User: A leucine on one of the target's helices sits among the antibody's hydrophobic side chains. The target is dynein light chain roadblock from Anaeramoeba flamelloides, and the binder is an antibody Fv.

Target: MTNNEFEIEKQNKESYQAIEVTLKRVSTQPGFVGLVAITEKGQIIKSTFEEQEEAEKYALYLSHFIKQASNTVDALKEGDEVSFLRMRTKREEILIIPGDKYTLIVISDPNRIKERKF

Starting design: VH: QVQLQESGPGLVKPSETLSLTCTVSGGSMSSIFYFWGWIRQPPGKGLEWIGSINSGGLTDYNPSLKSRVTISVDTSKNQFSLKMNSMTAADTAVYYCARYQGGFYEEDEDSLPNAFAYWGQGTLVTVSS VL: QSALTQPPSVSGAPGQRVAISCTGSSAYIGSSTDVHWYQQLPRTAPKLLIYGNSKRPSGVPDRFSGSQSGTSASLVITGLQPEDEADYFCQSYNWRKFTSVFGTGTKVTVL

This is the structural model for those sequences.
């Protein structure tokens, strides 16, 4: 194992541990559907989805989407960036948390989330 | 086995638009995880990535060329295309089409992540006044 | 200036070791990038030689190896053979920007 490969494995282990803590917390929430975590090199290091292609599809499209969202906020105010993005569609709620070491994607079913009073 | 073939005019006048098509055979373009790219090489010089597209229309462009480049895909014809506006003599090059495949899992043995593993033969485009 | 710089040429006798550097800023070689290497024989399309910094596709001899450290990548050819005379290009893929950049190219001459 080269020095570079050792450092990559160490970074992945630290990211995996942080992701597991987060997964434990979010998976107990009503409406939780799934989670995908992607390293800074585009690797899926955690997925709760049974089908690999489903996780890969979320990763592909949402990674490009969050890059465009970050470009938009930077254009609005120089140096600004997305801290998180929450998007509700007809079918689901998508939470994207970009990070230096990994990007986290959480999918929820809004029909199973307890409604909050408006 | 996937094969790629470029087609289009070999001569373009200055200020006109280049239009190239790449035809894919021996495989399907249906997977959204395959990206279909255009790369060019001026005679005797290095390679320059122009842009890439997947079957769903998700496109990525070289920022230095983005203002005058459009890449499109037609999966029903197993083709993707390049249009480049405002051609100049500096755009004279061999134009290659190529494919790369994304891998999202660390141990995917068939993944060659974002590397151009399949190339066409290339077509020379000359811009001449 | 080119974003990824390679030496214009390197040479070696048959059986020797040659190394080709590929250097850039952290925007081109860093934690969010992978480096790939291509061999281009005269009047042919490039052929993928190394991907993901250090991995070899099936059919590429193990005398070709790649590595990356800091903002630099390296292709090493051991046991240099006459058929290795070609142009070699590095390519950086950036996972945050979804962009590719090719290096300036290196001509390998077998003496």
């Amino acid at each position: 194992m080269t020095n570079n490969e050792f450092e990559i494995e160490k970074q992945n282990k630290e990211s995996y541990q942080a992701i597991e803590v987060t997964l434990k917390r979010v998976s107990t929430q009503p409406g939780f559907v799934g989670l995908v975590a992607i390293t800074e090199k585009g690797q899926i290091i955690k997925s709760t989805f049974e089908e690999q292609e489903e996780a890969e599809k979320y990763a592909l499209y949402l990674s490009h989407f969050i890059k465009q969202a970050s470009n938009t906020v930077d254009a609005l105010k120089e140096g600004d960036e997305v801290s998180f993005l929450r998007m509700r569609t007809k079918r689901e709620e998508i939470l994207i948390i970009p990070g230096d070491k990994y990007t986290l994607i959480v999918i929820s079913d809004p029909n199973r989330i307890k409604e909050r009073k408006f | 086995q996937v094969q790629l073939q470029e087609s289009g005019p070999g001569l373009v006048k200055p200020s006109e638009t280049l239009s190239l098509t790449c035809t894919v055979s021996g495989g399907s373009m249906s997977s959204i995880f395959y990206f279909w790219g255009w790369i060019r090489q001026p005679p005797g010089k290095g390679l320059e990535w122009i842009g890439s597209i997947n079957s769903g229309g998700l496109t990525d462009y070289n920022p230095s060329l983005k203002s005058r480049v459009t890449i499109s895909v037609d999966t029903s014809k197993n083709q993707f295309s390049l249009k480049m506006n405002s051609m100049t003599a500096a755009d004279t090059a061999v134009y290659y089409c190529a494919r790369y495949q994304g891998g999202f899992y660390e141990e995917d043995e068939d993944s060659l992540p974002n590397a151009f593993a399949y190339w066409g033969q290339g077509t020379l485009v000359t811009v001449s006044s | 200036q080119s974003a990824l710089t390679q030496p214009p040429s390197v040479s070696g006798a048959p059986g020797q070791r040659v190394a080709i550097s590929c250097t850039g800023s952290s925007a081109y070689i860093g934690s969010s990038t992978d480096v790939h290497w291509y061999q281009q024989l005269p009047r042919t399309a490039p052929k993928l030689l190394i991907y993901g910094n250090s991995k070899r596709p099936s059919g590429v001899p193990d005398r070709f190896s790649g590595s990356q450290s800091g903002t630099s990548a390296s292709l090493v050819i051991t046991g240099l053979q006459p058929e290795d005379e070609a142009d070699y290009f590095c390519q950086s893929y950036n996972w945050r920007k979804f962009t590719s950049v090719f290096g300036t190219g290196t001509k390998v001459t077998v003496l």

What holds them together?

Expert: Structures and binding effects here all come from computation, with nothing measured, and numbering is sequential along each chain. That leucine, target L60, meets heavy I32, F33, F35, L58 and F104. The light chain reaches a charged target loop at E40 and K41, and the helix around K67.

User: How does heavy D60→I/E106→A fare?

Expert: It scores far below the starting design. Heavy D60 hydrogen-bonds to target H64, which isoleucine's side chain cannot do, while heavy E106 only grazes target Q43. The variant has no reliable pose, so blaming the lost bond is an inference.

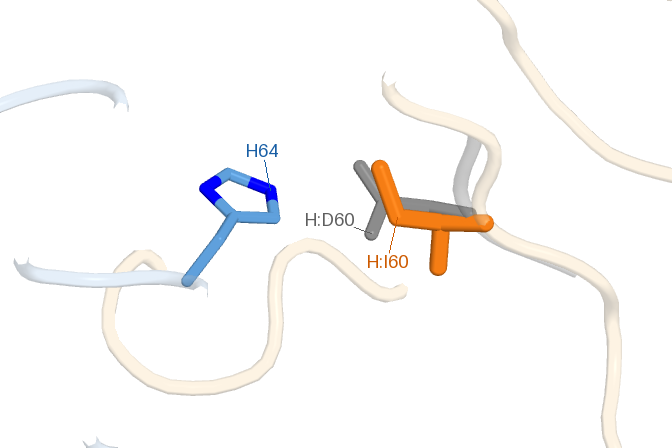
Heavy D60→I overlaid on the earlier pose near target H64, with the old side chain gray, the new one orange and the target blue. Throughout, dashed lines are the polar contacts of just the one model drawn; some don't hold up in repeat predictions, and the text doesn't count them.

User: And light S32→H/F98→H?

Expert: A large predicted loss. Light S32 brushes target E40 and K41, and light F98 rests against target S63, H64 and K67. Histidine adds bulk at the first position and polarity at the second, but no dependable pose emerges to show which matters.

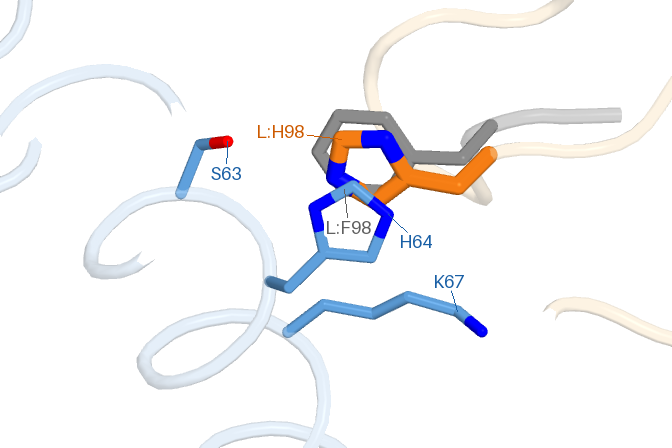
Light F98→H with target S63, H64 and K67.

User: What about heavy G102→Y with light T33→S?

Expert: This scores above the start and becomes the working design. Heavy G102 has no stable contact, whereas tyrosine reaches target L60, plausibly covering more of its nonpolar surface. Light T33's backbone hydrogen bond to target K41 fades to a glancing contact with serine here, though it reappears in later models. Neither mutation is tested alone.

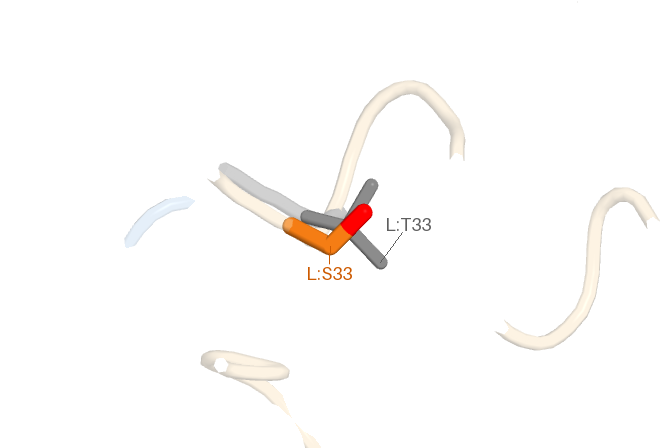
Light T33→S, with no target residue near enough to draw.

User: Next, heavy F33→I/L58→F?

Expert: It is expected to hurt badly. Heavy F33 lies across target E53, E56, K57 and L60, while isoleucine merely skims E56. At heavy 58, phenylalanine keeps leucine's contacts with target Y61 and H64 but loses L60. Uncovering that leucine may be the cost, and light S31 and R96 also lose hydrogen bonds.

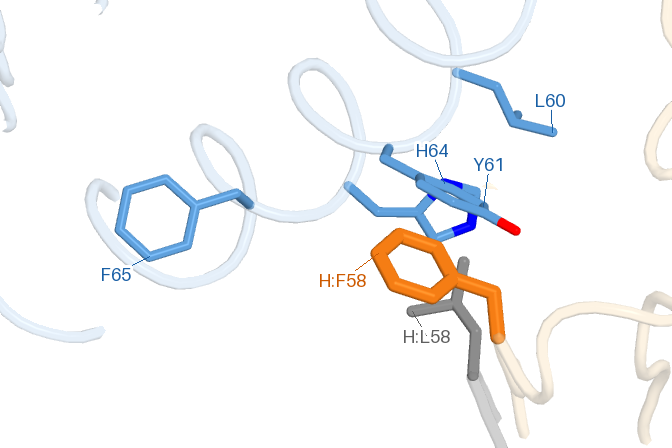
Heavy L58→F with target L60, Y61, H64 and F65.

User: Heavy Y102→L with light F98→T?

Expert: It scores about level, so the working design stays. Leucine hardly reaches target L60, where the tyrosine nestles. Threonine gives up target S63 but keeps H64 and K67, hydrogen-bonding to the latter. New bonds to target E40, K41 and Q43 elsewhere may offset the reduced packing.

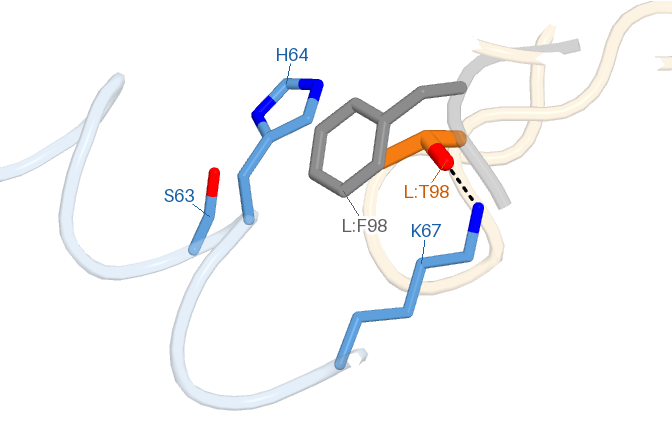
Light F98→T with target S63, H64 and K67.

User: What does heavy I32→A with light D34→E do?

Expert: It brings a predicted loss. Heavy I32 spans target K57, L60 and Y61, but the small alanine retains only Y61. Light D34 forms a salt bridge with target K41; the longer glutamate loses it and just brushes Q43. Either could outweigh a new hydrogen bond from heavy N54 to target Y61.

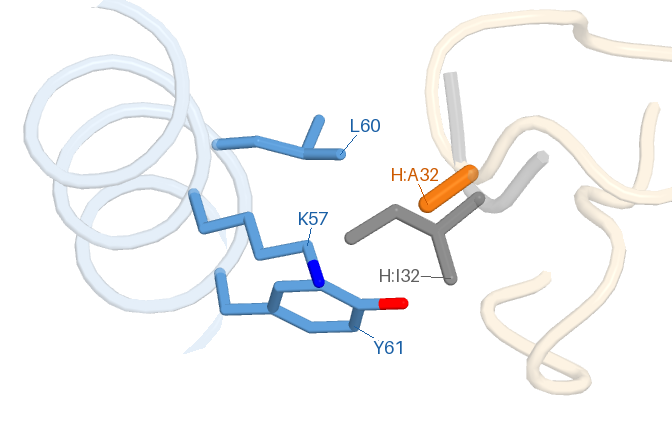
Heavy I32→A with target K57, L60 and Y61.

User: And heavy E106→V/E109→G?

Expert: The prediction is essentially unchanged, and neither is kept. Valine settles against target Q43, which the glutamate only grazes, and heavy 109 makes no lasting contact either way. Neither charge seems essential, which points toward heavy D60→I as the trouble in the first round.

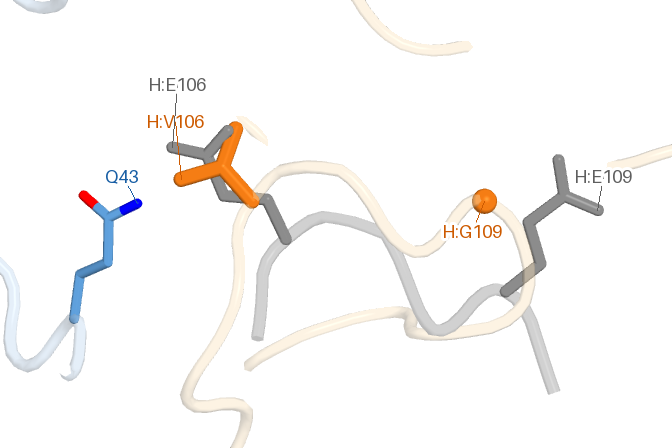
Heavy E106→V/E109→G with target Q43.

User: Heavy Y102→R with light F98→P?

Expert: Neither gain nor loss is predicted, so the working design stands. Arginine trades packing on target L60 for a hydrogen bond to the backbone of target G42. Proline keeps only target K67 among phenylalanine's partners. Both rings appear replaceable, at least together.

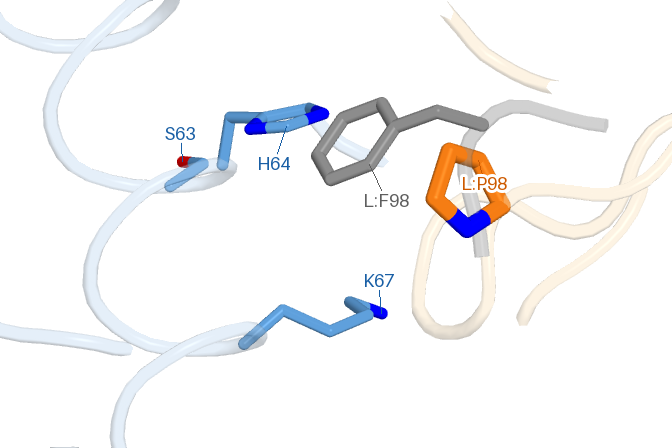
Light F98→P with target S63, H64 and K67.

User: How about heavy G103→N/E106→P?

Expert: This is a predicted gain, and both join the working design. Asparagine loses glycine's faint touch on target G42, proline sits against target Q43, and heavy Y102 now also reaches target H64. Valine met Q43 too without a gain, so a stiffer loop, from removing glycine and adding proline, may be the better explanation.

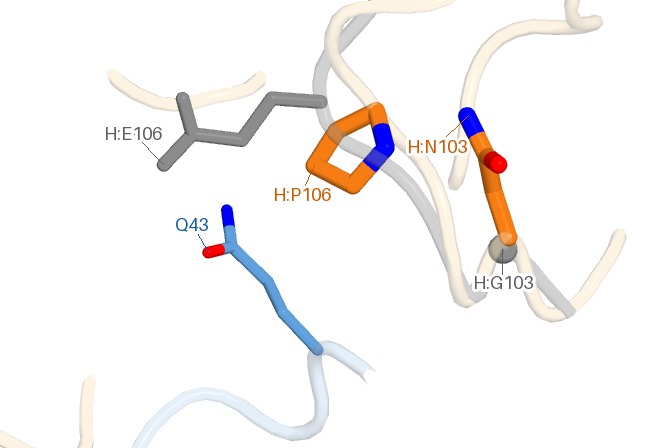
Heavy G103→N/E106→P with target Q43.

User: Heavy I32→L/E107→S?

Expert: It scores about even and is not carried forward. Leucine keeps target K57 but lets go of L60 and Y61, and serine drops glutamate's marginal contact with target Q43. Heavy I32's full reach therefore seems dispensable, casting more suspicion on light D34→E in the alanine round.

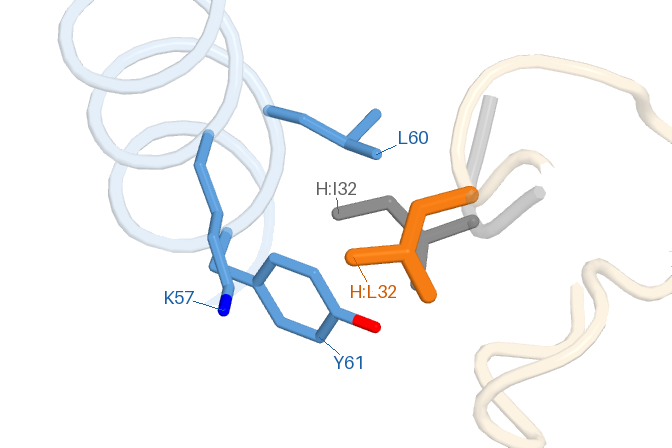
Heavy I32→L with target K57, L60 and Y61.

User: What happens with light S31→G/F98→Y?

Expert: The pair falls far below the working design. Glycine removes the hydroxyl that bonds to target E40. Tyrosine still lies against target H64 and K67, and now hydrogen-bonds to the S63 backbone. Despite new bonds elsewhere, light S33 and W95 both lose theirs to target K41, suggesting a weakened hold on that loop.

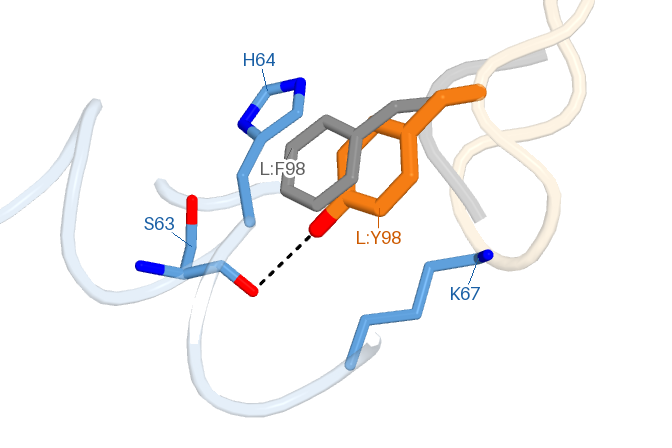
Light F98→Y with target S63, H64 and K67.

User: And heavy F33→Y/G56→P?

Expert: It is expected to hurt. Tyrosine adds a hydrogen bond to target E56 and keeps L60, but loses E53 and K57, perhaps because the hydroxyl repositions the ring. Proline, like glycine, scarcely meets target Y61, though it could strain its own loop. Light W95 also loses its bond to target K41.

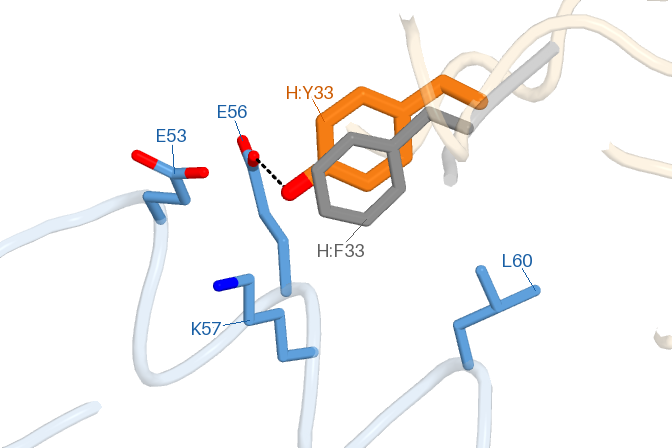
Heavy F33→Y with target E53, E56, K57 and L60.

User: Heavy F35→H with light F98→L?

Expert: A large loss is predicted. Heavy F35 presses on target L60, which the more polar histidine hardly contacts. Leucine at light 98 keeps target H64 and K67 and swaps S63 for Q68. Light S31 and S33 lose their bonds to target E40 and K41, while heavy Y102 and Y105 gain bonds. Since light 98 tolerates threonine and proline in other pairs, heavy F35→H is the likelier cause.

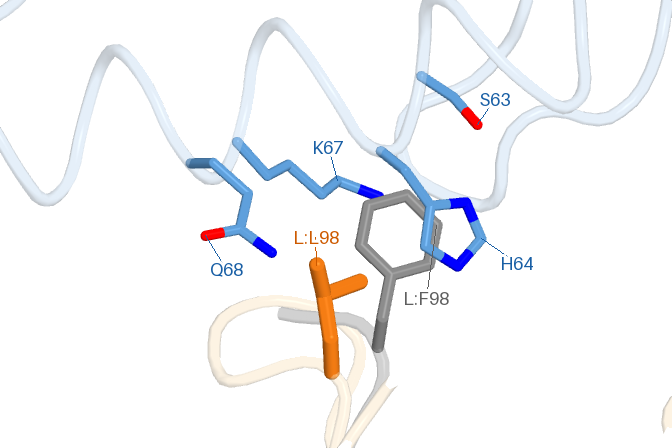
Light F98→L with target S63, H64, K67 and Q68.

User: What about heavy S111→Y/P113→G?

Expert: It scores above the working design and replaces it. Neither position holds a stable target contact before or after. Heavy Y102 even loses target H64, and light W95 its bond to target K41. The contacts do not explain this gain, though a change in CDR-H3 shape is possible.

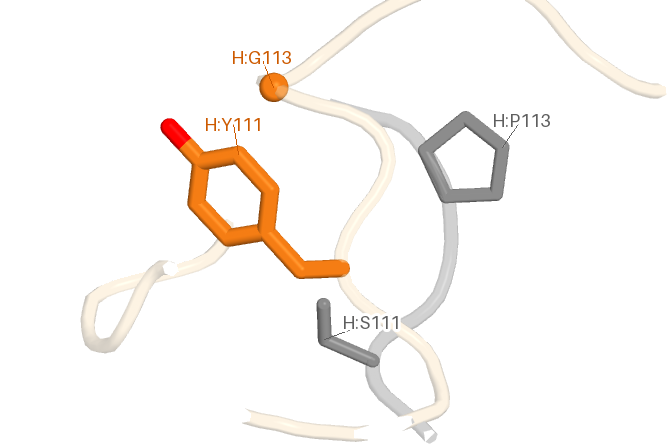
Heavy S111→Y/P113→G, with no target residue near enough to draw.

User: Which design comes out best?

Expert: That one, carrying heavy G102→Y/G103→N/E106→P/S111→Y/P113→G and light T33→S. It scores far above the start, with a confidently modelled interface.

Final design: VH: QVQLQESGPGLVKPSETLSLTCTVSGGSMSSIFYFWGWIRQPPGKGLEWIGSINSGGLTDYNPSLKSRVTISVDTSKNQFSLKMNSMTAADTAVYYCARYQYNFYPEDEDYLGNAFAYWGQGTLVTVSS VL: QSALTQPPSVSGAPGQRVAISCTGSSAYIGSSSDVHWYQQLPRTAPKLLIYGNSKRPSGVPDRFSGSQSGTSASLVITGLQPEDEADYFCQSYNWRKFTSVFGTGTKVTVL

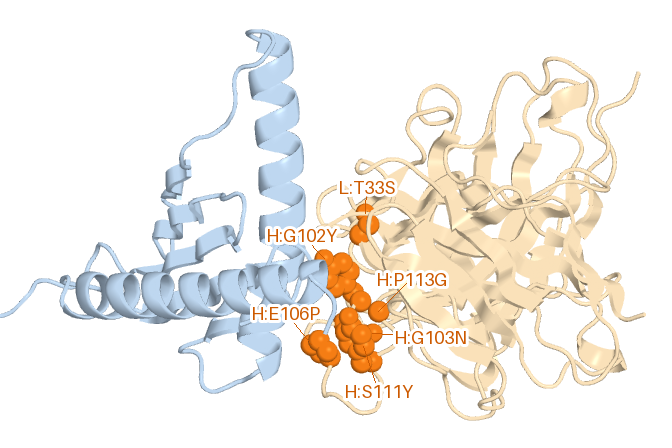
The final complex, with the target pale blue, the binder pale orange and the changed side chains as orange spheres.

User: So what does this target want from a binder?

Expert: The predictions favor nonpolar cover around target L60: phenylalanine at heavy 33 and 35, leucine at 58, and isoleucine or leucine at 32, with Y102 alongside. Heavy F104 and Y105, never varied, lie against target I44 and E56, and F104 also pairs backbones with I44.

Around that patch they favor well-placed polar partners: heavy D60 for target H64, light S31 and R96 for target E40, and light D34 for target K41. Light W95 covers target K41 and G42, while light K97 and F98 meet target K67. Threonine and proline appear tolerated at light 98, whereas histidine, tyrosine and leucine occur only in losing pairs.

Every predicted gain includes a CDR-H3 change, making that loop the promising place to vary; its D108 remains near the like-charged target E56, an untested liability. Because the mutations come in pairs, individual roles are inferred, but the predictions argue against disturbing the rings at heavy 33 and 35 or removing the polar partners of target E40, K41 and H64.